# Designing a nanobody against yifE

The target is protein yifE from Vibrionaceae: MFSGQKFFDDKHFPKGFARSGYFTIKEAQLLESCGRTMKALFDGTMVPQDEEQQKFVDEVKGRRAAESSYALCWLKYLKEINHKHVVYNLCSTSRSSASEDYSDLEADE

The starting binder is this nanobody, numbered sequentially along its chain: QLQLVESGGGLVQAGGSMRLSCAASRNTGNYWMGWHRQAPGKQRELVAKIYANYTFYADSVKGRFTISRDNTKNTVYLQMNSLKVEDTAVYYCAALDTRTGPQYWGQGTQVTVSS

Modelled complex:
């Protein structure tokens, strides 16, 4: 699962994963070290090379229950980046309601 | 324990449309939510599934069916368009807990497509 190049997501986590408040230190390290491989396997741009990678694919695509630290971490990452697309800008007057539903942004593949 | 209740099934003419709903008893944000179907004499097969905004479809329904979710209502929908007689089956809502691994099933709803 190690990719050799670090994975970053400056769009969703400009301070990195560990300083985001959403990930533990261990989760952040796993994303940084393995995130490129996990993304490639999830997106289908990389074919699984061994049983560990095949298990990961089956877990993150919902063919089996997710039990590996890779799959749990990657699914958590996917959930958090989808939630961050629900951004509600305050207008020039104060508004107590934070959200309009950005369902068209939630469907990004 | 997560409970799933399907609704929206029934009789529809070929070429018609139908929307199935699956109401969950609690938040499903940590679940792969999906629809499976079982036609008489056949094995249960995956139709569609969703996690966050990521969706997957069986080839047989791609382009005709759309899965979606409303997290504020803990509900998952299956919009079925251009229905064919071969879509006739009992449709089951399913949830797979991504953290603990258990799988939950609804009781099923009958969809019958007539010519």
């Amino acid at each position: 699962m190690f990719s050799g190049q670090k994975f970053f997501d400056d769009k969703h986590f400009p301070k990195g994963f560990a300083r985001s408040g959403y990930f533990t230190i261990k989760e952040a390290q796993l994303l940084e070290s393995c995130g490129r491989t996990m993304k490639a396997l999830f997106d289908g741009t990389m074919v699984p090379q061994d049983e560990e990678q095949q298990k990961f694919v089956d877990e993150v695509k919902g063919r089996r229950a997710a039990e590996s630290s890779y799959a749990l971490c990657w699914l958590k990452y996917l959930k958090e980046i989808n939630h961050k697309h629900v951004v509600y800008n305050l207008c020039s007057t104060s508004r107590s309601s934070a959200s309009e539903d950005y369902s068209d942004l939630e469907a990004d593949e | 324990q997560l409970q799933l209740v399907e609704s929206g099934g029934g009789l529809v003419q070929a070429g018609g449309s139908m929307r199935l709903s699956c109401a969950a008893s609690r938040n499903t944000g940590n679940y792969w939510m999906g629809w499976h179907r079982q036609a008489p004499g056949k094995q249960r097969e995956l139709v569609a599934k969703i996690y966050a905004n990521y969706t997957f479809y069986a080839d047989s329904v791609k382009g005709r069916f759309t899965i979606s979710r409303d997290n504020t209502k803990n509900t998952v929908y299956l919009q079925m368009n251009s229905l064919k007689v071969e879509d006739t089956a009992v449709y089951y809502c399913a949830a797979l807990d991504t953290r603990t691994g258990p799988q939950y099933w609804g009781q099923g709803t009958q969809v019958t497509v007539s010519s």

All structures and outcomes here are computed predictions that have not been tested by experiment.

## CDR1, CDR2 and the target's helices

What is the expected binding outcome of Tyr51→Leu in the binder's CDR2? Probably diminished binding. Tyr51 lies against target Leu75 and Lys79 and hydrogen-bonds to the Leu75 backbone. With leucine, the binder has no reliable placement, which suggests that a smaller, branched side chain cannot stand in for the ring. The starting sequence remains the working design.

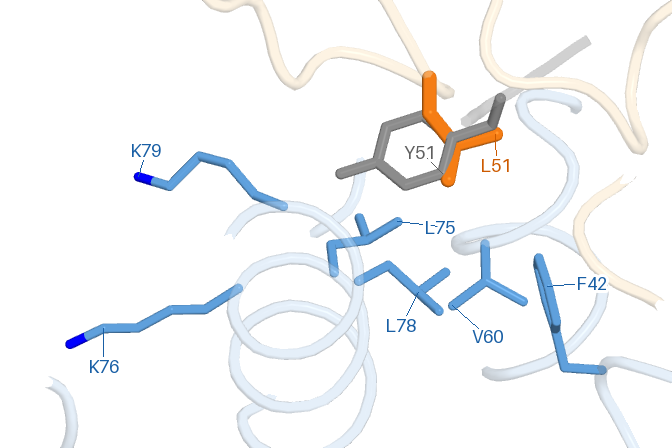
Tyr51→Leu near target Leu75, Leu78 and Lys79, with the old side chain gray, the new one orange and target residues blue. Throughout, dashed lines are the polar contacts of just the one model drawn; a bond that most other predictions lack is treated as absent in the text.

What verdict describes the predicted binding consequence of Gly29→Asp, Tyr51→Phe and Thr100→Ser together? Improvement. Asp29 rests against target Lys79, which glycine only grazed, and their opposite charges may help. Phe51 gives up tyrosine's hydrogen bond and Lys79 contact but stays on target Leu75. Ser100 brushes target Ala65, while binder Phe56 loses touch with target Phe42. No substitution can be credited alone, and all three enter the working design.

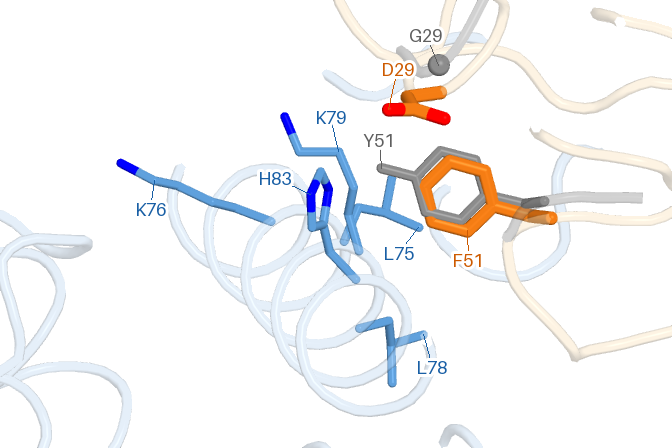
Tyr51→Phe and Gly29→Asp near target Leu75, Lys79 and His83.

Weaker or stronger in the prediction: the binder with Trp32→Leu? Much weaker. This CDR1 tryptophan spreads across target Val60, Lys61 and Gly62, where a helix gives way to a loop. Leucine probably covers too little of that surface, and the binder's position becomes uncertain.

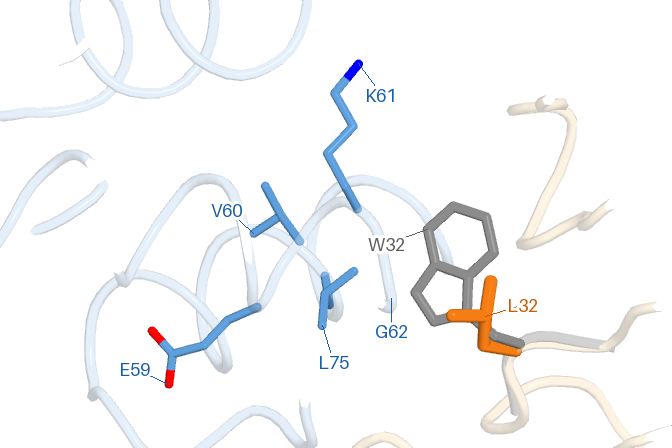
Trp32→Leu, laid onto the earlier pose, near target Val60, Lys61 and Gly62.

What is the expected binding outcome of Phe51→Ile? Probably greatly diminished binding. Phe51 sits against target Leu75, whereas the isoleucine design finds no convincing fit. Isoleucine is hydrophobic too, so, as with leucine earlier, the missing ingredient seems to be the flat aromatic ring.

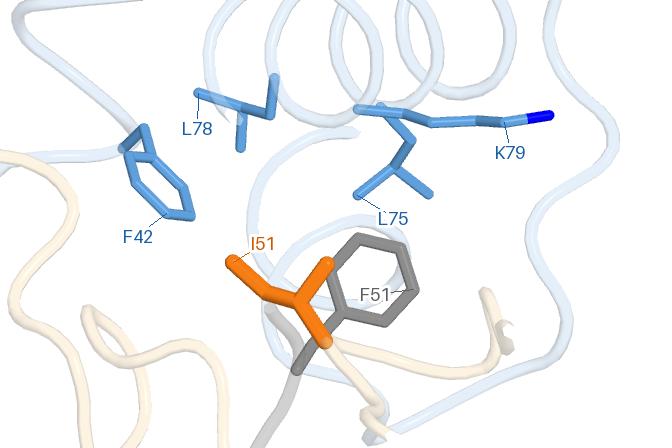
Phe51→Ile near target Phe42, Leu75, Leu78 and Lys79.

What is the predicted binding consequence of Asn30→Leu with Trp32→Gln? Decline, and a large one. No dependable complex emerges. Leucine cannot make Asn30's hydrogen bond to target Lys79, and glutamine lacks the broad face that covered target Val60 through Gly62. Either loss, or both, could be responsible.

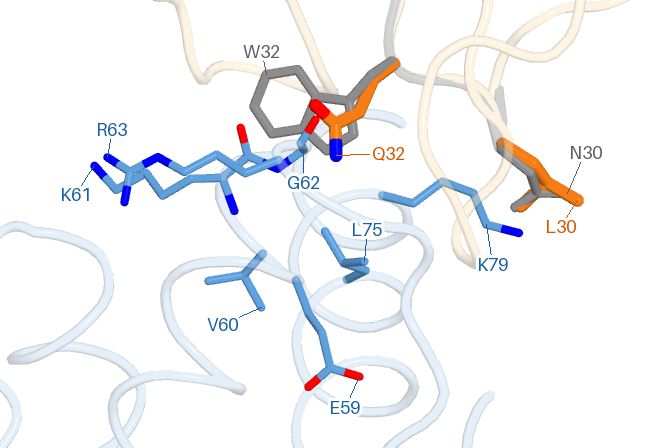
Trp32→Gln and Asn30→Leu, laid onto the earlier pose, near target Val60, Gly62 and Lys79.

## Around target Phe42 and Lys61

Is the binder with Phe56→Ile predicted to be weaker or stronger? Stronger. In the working design, Phe56 of CDR2 has no consistent partner, but isoleucine settles against target Lys61. Lysine has a hydrocarbon stem beneath its charged tip, and a compact hydrophobic side chain may fit there more easily than a ring. Ile56 is carried forward.

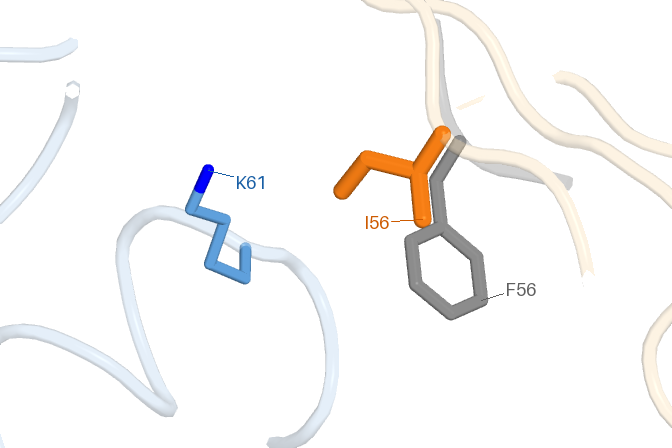
Phe56→Ile beside target Lys61.

What binding outcome is expected from Tyr54→Leu? Probably diminished binding. Tyr54, also in CDR2, bridges target Phe42 and Leu78. Leucine retains only Phe42, and the binder shifts on the target. Spanning this hydrophobic patch appears to take the reach of a ring.

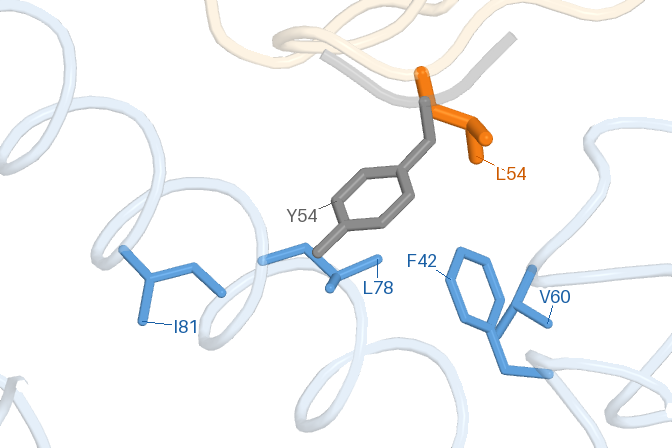
Tyr54→Leu near target Phe42, Leu78 and Ile81.

Which word sums up predicted binding after Trp32→Gln and Arg99→Ile? Decline, by a wide margin. The design replaces both the ring over target Val60 through Gly62 and the CDR3 arginine that lies against target Leu72, and it cannot be placed with confidence. Losing tryptophan is a plausible cause, though the effect of Ile99 cannot be separated.

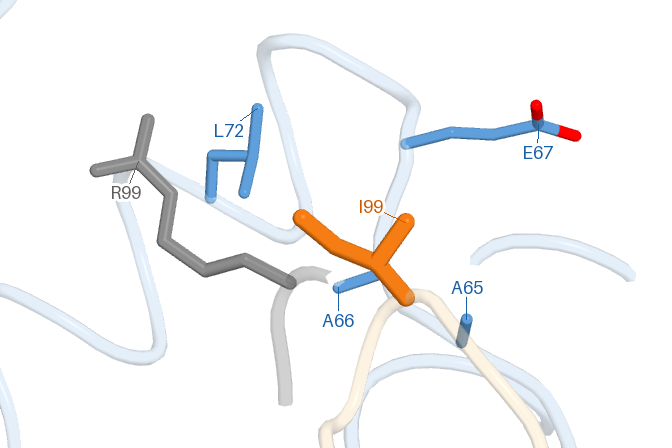
Arg99→Ile, laid onto the earlier pose, near target Ala66 and Leu72.

Weaker or stronger, as modelled: the binder with Ala52→Tyr and Ile56→Val? Much weaker. Tyr52 keeps alanine's contact with target Asn82 and adds Lys79, while the shorter Val56 scarcely reaches target Lys61. New hydrogen bonds also link binder Trp32 and Ser100 to the backbones of target Val60 and Ala66, respectively. The looser fit at Lys61 may matter, but the contacts do not explain so large a drop.

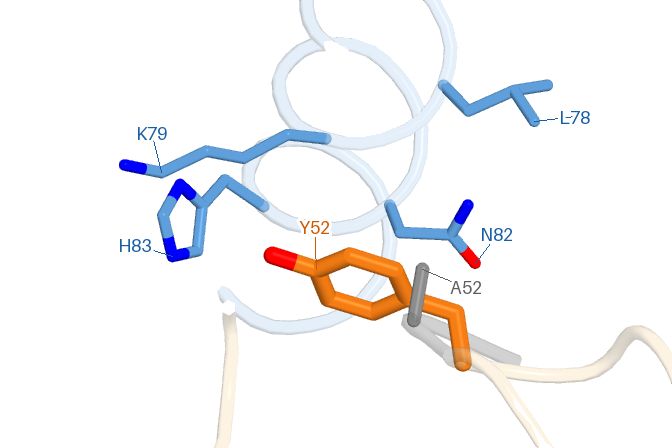
Ala52→Tyr near target Leu78, Lys79 and Asn82.

What is the expected binding outcome of Trp32→His? Probably diminished binding. Histidine holds on to target Gly62 but loses Val60 and Lys61, and the binder moves. The setback is milder than with leucine, suggesting that a small flat ring does part of tryptophan's job.

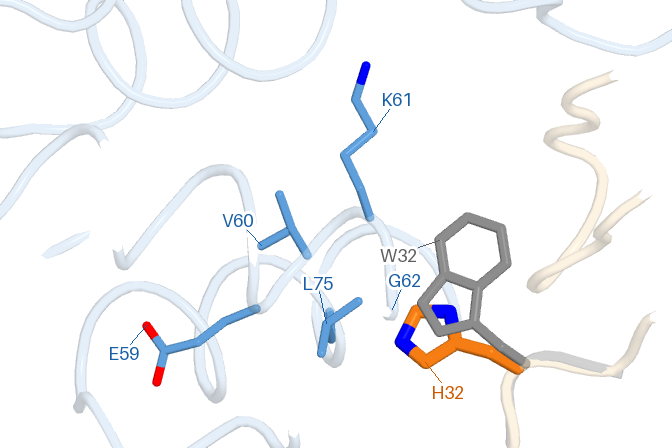
Trp32→His, with the old binder laid onto the new pose, near target Val60, Lys61 and Gly62.

## The target's Leu75–Asn82 stretch and its neighbours

What verdict captures the predicted effect on binding of Lys49→Tyr, Phe51→Tyr and Ile56→Gln? Decline, a steep one. In the working design, Lys49 hydrogen-bonds to the backbone of target Lys61 and Gly62, Phe51 meets target Leu75 and Leu78, and Ile56 leans on target Lys61. The new design has no trustworthy placement. Since Tyr51 was accommodated at the start, suspicion falls more on losing lysine's amino group or making position 56 polar, though neither is isolated.

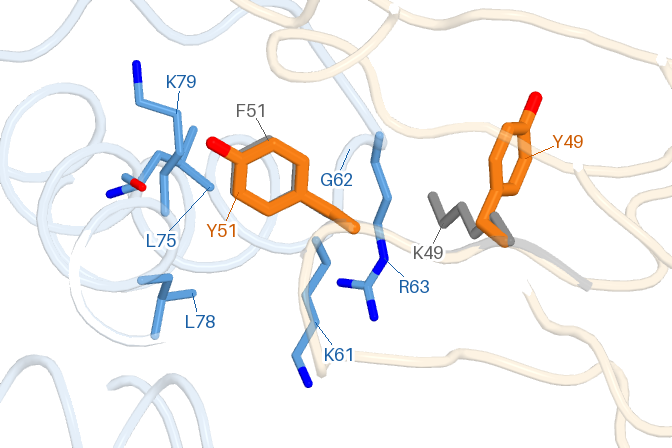
Phe51→Tyr and Lys49→Tyr, laid onto the earlier pose, near target Lys61, Gly62 and Leu75.

Should we expect a weaker or stronger binder with Asp29→Glu, Phe51→Met and Ser100→Leu? Much weaker. The model cannot settle on a complex. Asp29 only skims target Lys79 and His83, as Ser100 does target Ala65, so the firmest contact at stake is that of Phe51 with target Leu75 and Leu78. A poor fit for flexible methionine would agree with the other ringless substitutions there, but all three changes may contribute.

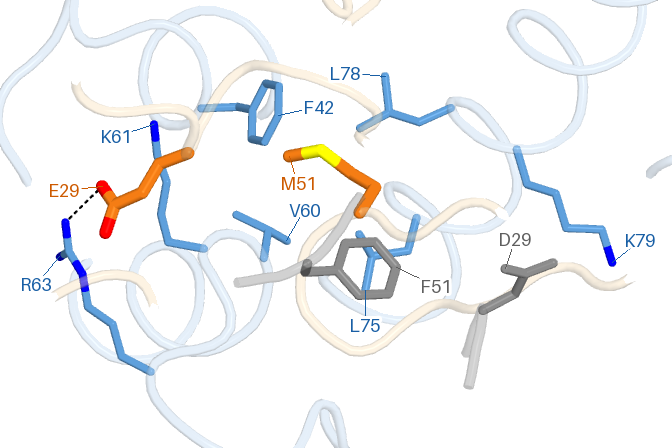
Phe51→Met and Asp29→Glu near target Leu75, Leu78 and Lys79.

What binding outcome is expected from Tyr54→Asp? Probably greatly diminished binding. A short, charged side chain replaces the ring against target Phe42 and Leu78, leaving the binder without a clear position. Aspartate is costly to pull out of water onto a hydrophobic patch, which may be why it fares worse than leucine.

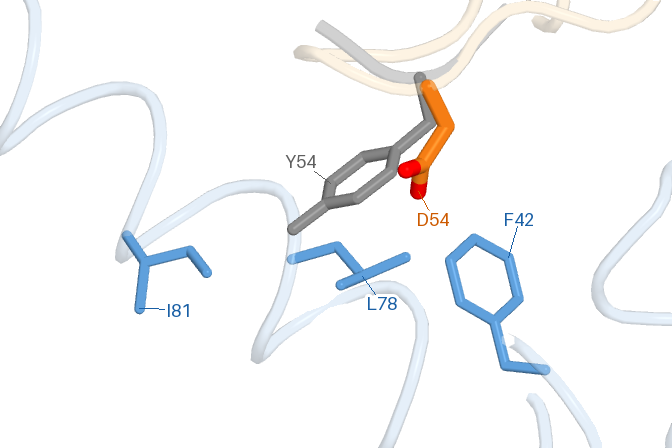
Tyr54→Asp, laid onto the earlier pose, near target Phe42, Leu78 and Ile81.

What does Trp32→Asn mean for predicted binding? Decline, and a severe one. Small, polar asparagine offers little to lay across target Val60, Lys61 and Gly62, and no credible arrangement results. Again, a broad ring seems to be what this surface needs.

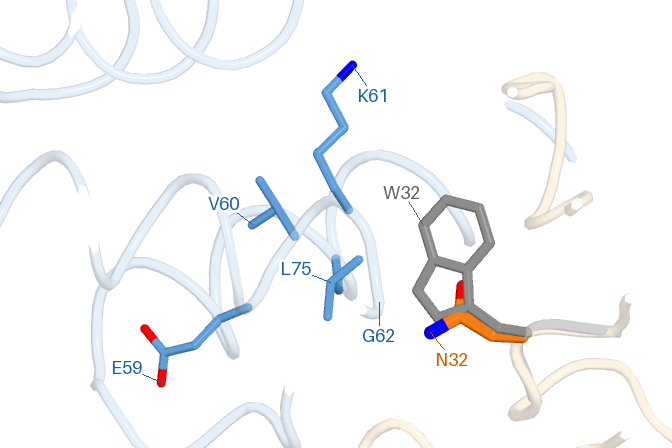
Trp32→Asn, laid onto the earlier pose, near target Val60, Lys61 and Gly62.

Weaker or stronger in the prediction: the binder with Asn53→His, Tyr54→Phe and Thr98→Leu? Much weaker. His53 presses against and hydrogen-bonds to target Asn82, which Asn53 hardly reached. Phe54 keeps target Phe42 and Leu78, and Leu98 keeps both the backbone hydrogen bond with target Ala66 and the contact with target Leu75. The binder shifts, but these local contacts leave the decline unexplained.

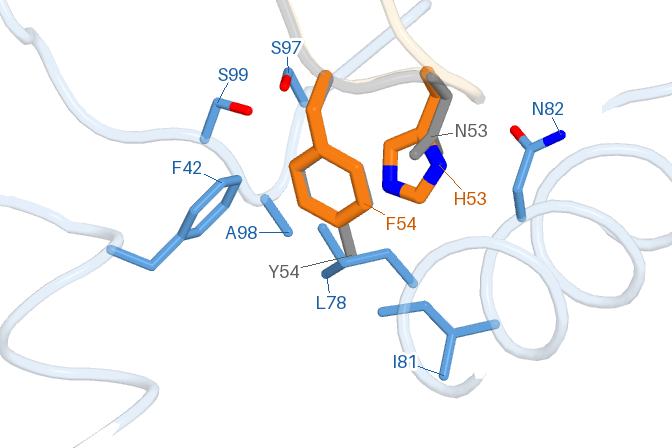
Tyr54→Phe and Asn53→His, with the old binder laid onto the new pose, near target Phe42, Leu78 and Asn82.

## CDR3 and the other binding loops

What is the expected binding outcome of Ala52→Gln, Ile56→Glu and Arg99→Leu? Probably greatly diminished binding. The replaced residues touch target Asn82, Lys61 and Leu72, respectively, and without them the docking is unresolved. Glutamate might seem a natural partner for Lys61, but any attraction fails to rescue this combination. Crowding at position 52 is one possible cause, since the design with tyrosine there also fares badly.

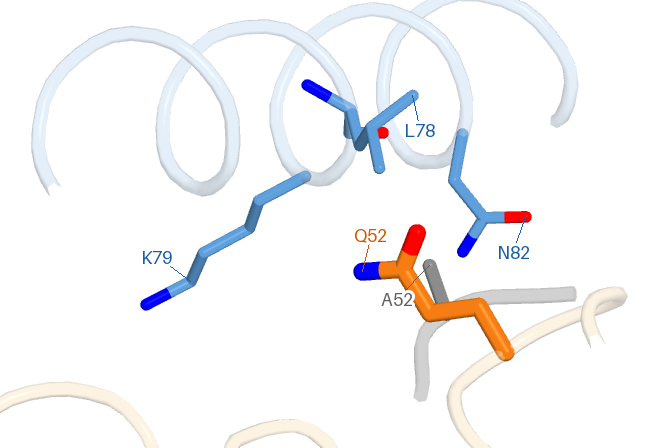
Ala52→Gln near target Leu78, Lys79 and Asn82.

Which word describes the predicted binding consequence of Ile56→Trp with Arg99→Met? Decline, a large one. The binder again lacks a well-defined position. Tryptophan may be too bulky beside target Lys61, in line with isoleucine's advantage over phenylalanine, or methionine may be a poor replacement for arginine at target Leu72.

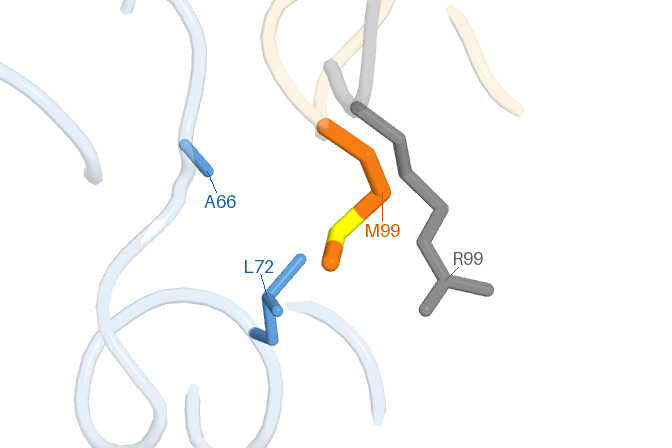
Arg99→Met, laid onto the earlier pose, near target Ala66 and Leu72.

Is the binder with Leu96→Arg and Thr98→Ser predicted to be weaker or stronger? Stronger. Where Leu96 simply rests on target Gly62, arginine hydrogen-bonds to its backbone. Ser98 gives up threonine's contact with target Leu75 but preserves the backbone-to-backbone bond with target Ala66. Loops often leave carbonyl groups free, so a long hydrogen-bond donor may suit this site, although the gain belongs to the pair. Both join the working design.

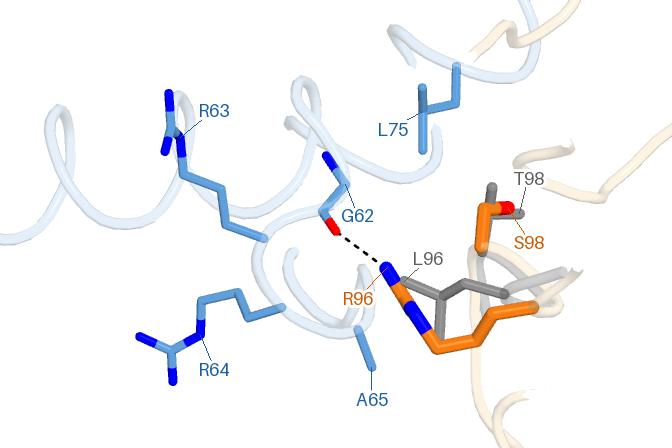
Thr98→Ser and Leu96→Arg near target Gly62, Ala65 and Leu75.

What binding outcome is expected from Asn30→Gln with Arg96→Ser? Probably greatly diminished binding. Asn30 hydrogen-bonds to target Lys79 and Arg96 to the backbone of target Gly62, and replacing both leaves no reliable fit. The new residues are still polar, so length may be the problem: glutamine could overshoot, or serine fall short.

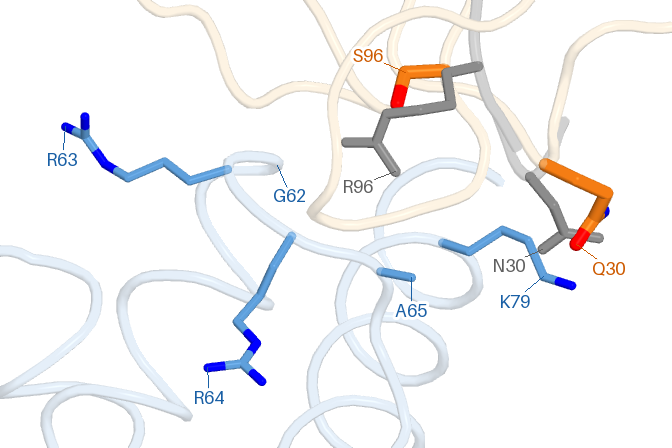
Asn30→Gln and Arg96→Ser, laid onto the earlier pose, near target Gly62 and Lys79.

## The interface as a whole

The best design carries Gly29→Asp, Tyr51→Phe, Phe56→Ile, Leu96→Arg, Thr98→Ser and Thr100→Ser. It is predicted to bind far better than the start, with moderate confidence in the modelled interface.

Its sequence is: QLQLVESGGGLVQAGGSMRLSCAASRNTDNYWMGWHRQAPGKQRELVAKIFANYTIYADSVKGRFTISRDNTKNTVYLQMNSLKVEDTAVYYCAARDSRSGPQYWGQGTQVTVSS

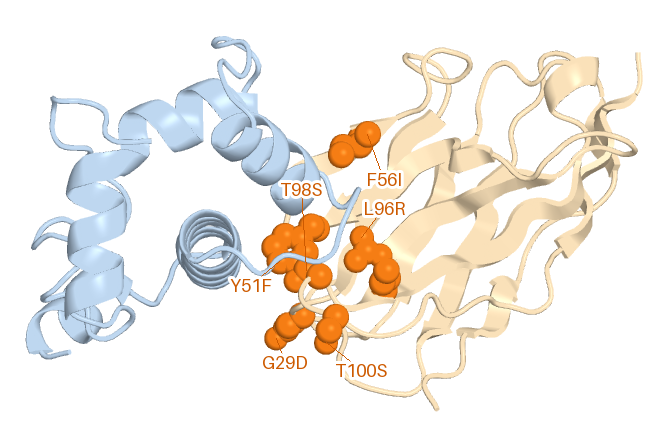
The whole final complex, with the target pale blue, the binder pale orange and side chains that differ from the start as orange spheres.

The predictions favor a binder built around aromatic rings: tryptophan at 32 over target Lys61 and Gly62, phenylalanine at 51 on target Leu75, and tyrosine at 54, which in the best design touches target Phe42 and hydrogen-bonds to target Lys61. Position 56 instead does better with isoleucine than with phenylalanine. Single substitutions support each of these preferences.

Around that core, the favored binder makes hydrogen bonds from Lys49, Arg96 and the Ser98 main chain to the target backbone at Lys61, Gly62 and Ala66, respectively. It also keeps Asn30 bonded to target Lys79, a small Ala52 against target Leu78 and Asn82, and Arg99 along target Leu72. These preferences are less certain because they come from combined substitutions.

The predictions argue against shrinking Trp32, removing the ring at 51 or 54, and especially placing aspartate at 54 against the target's hydrophobic patch. More tentatively, they discourage bulk at 52 and polar or very large side chains at 56.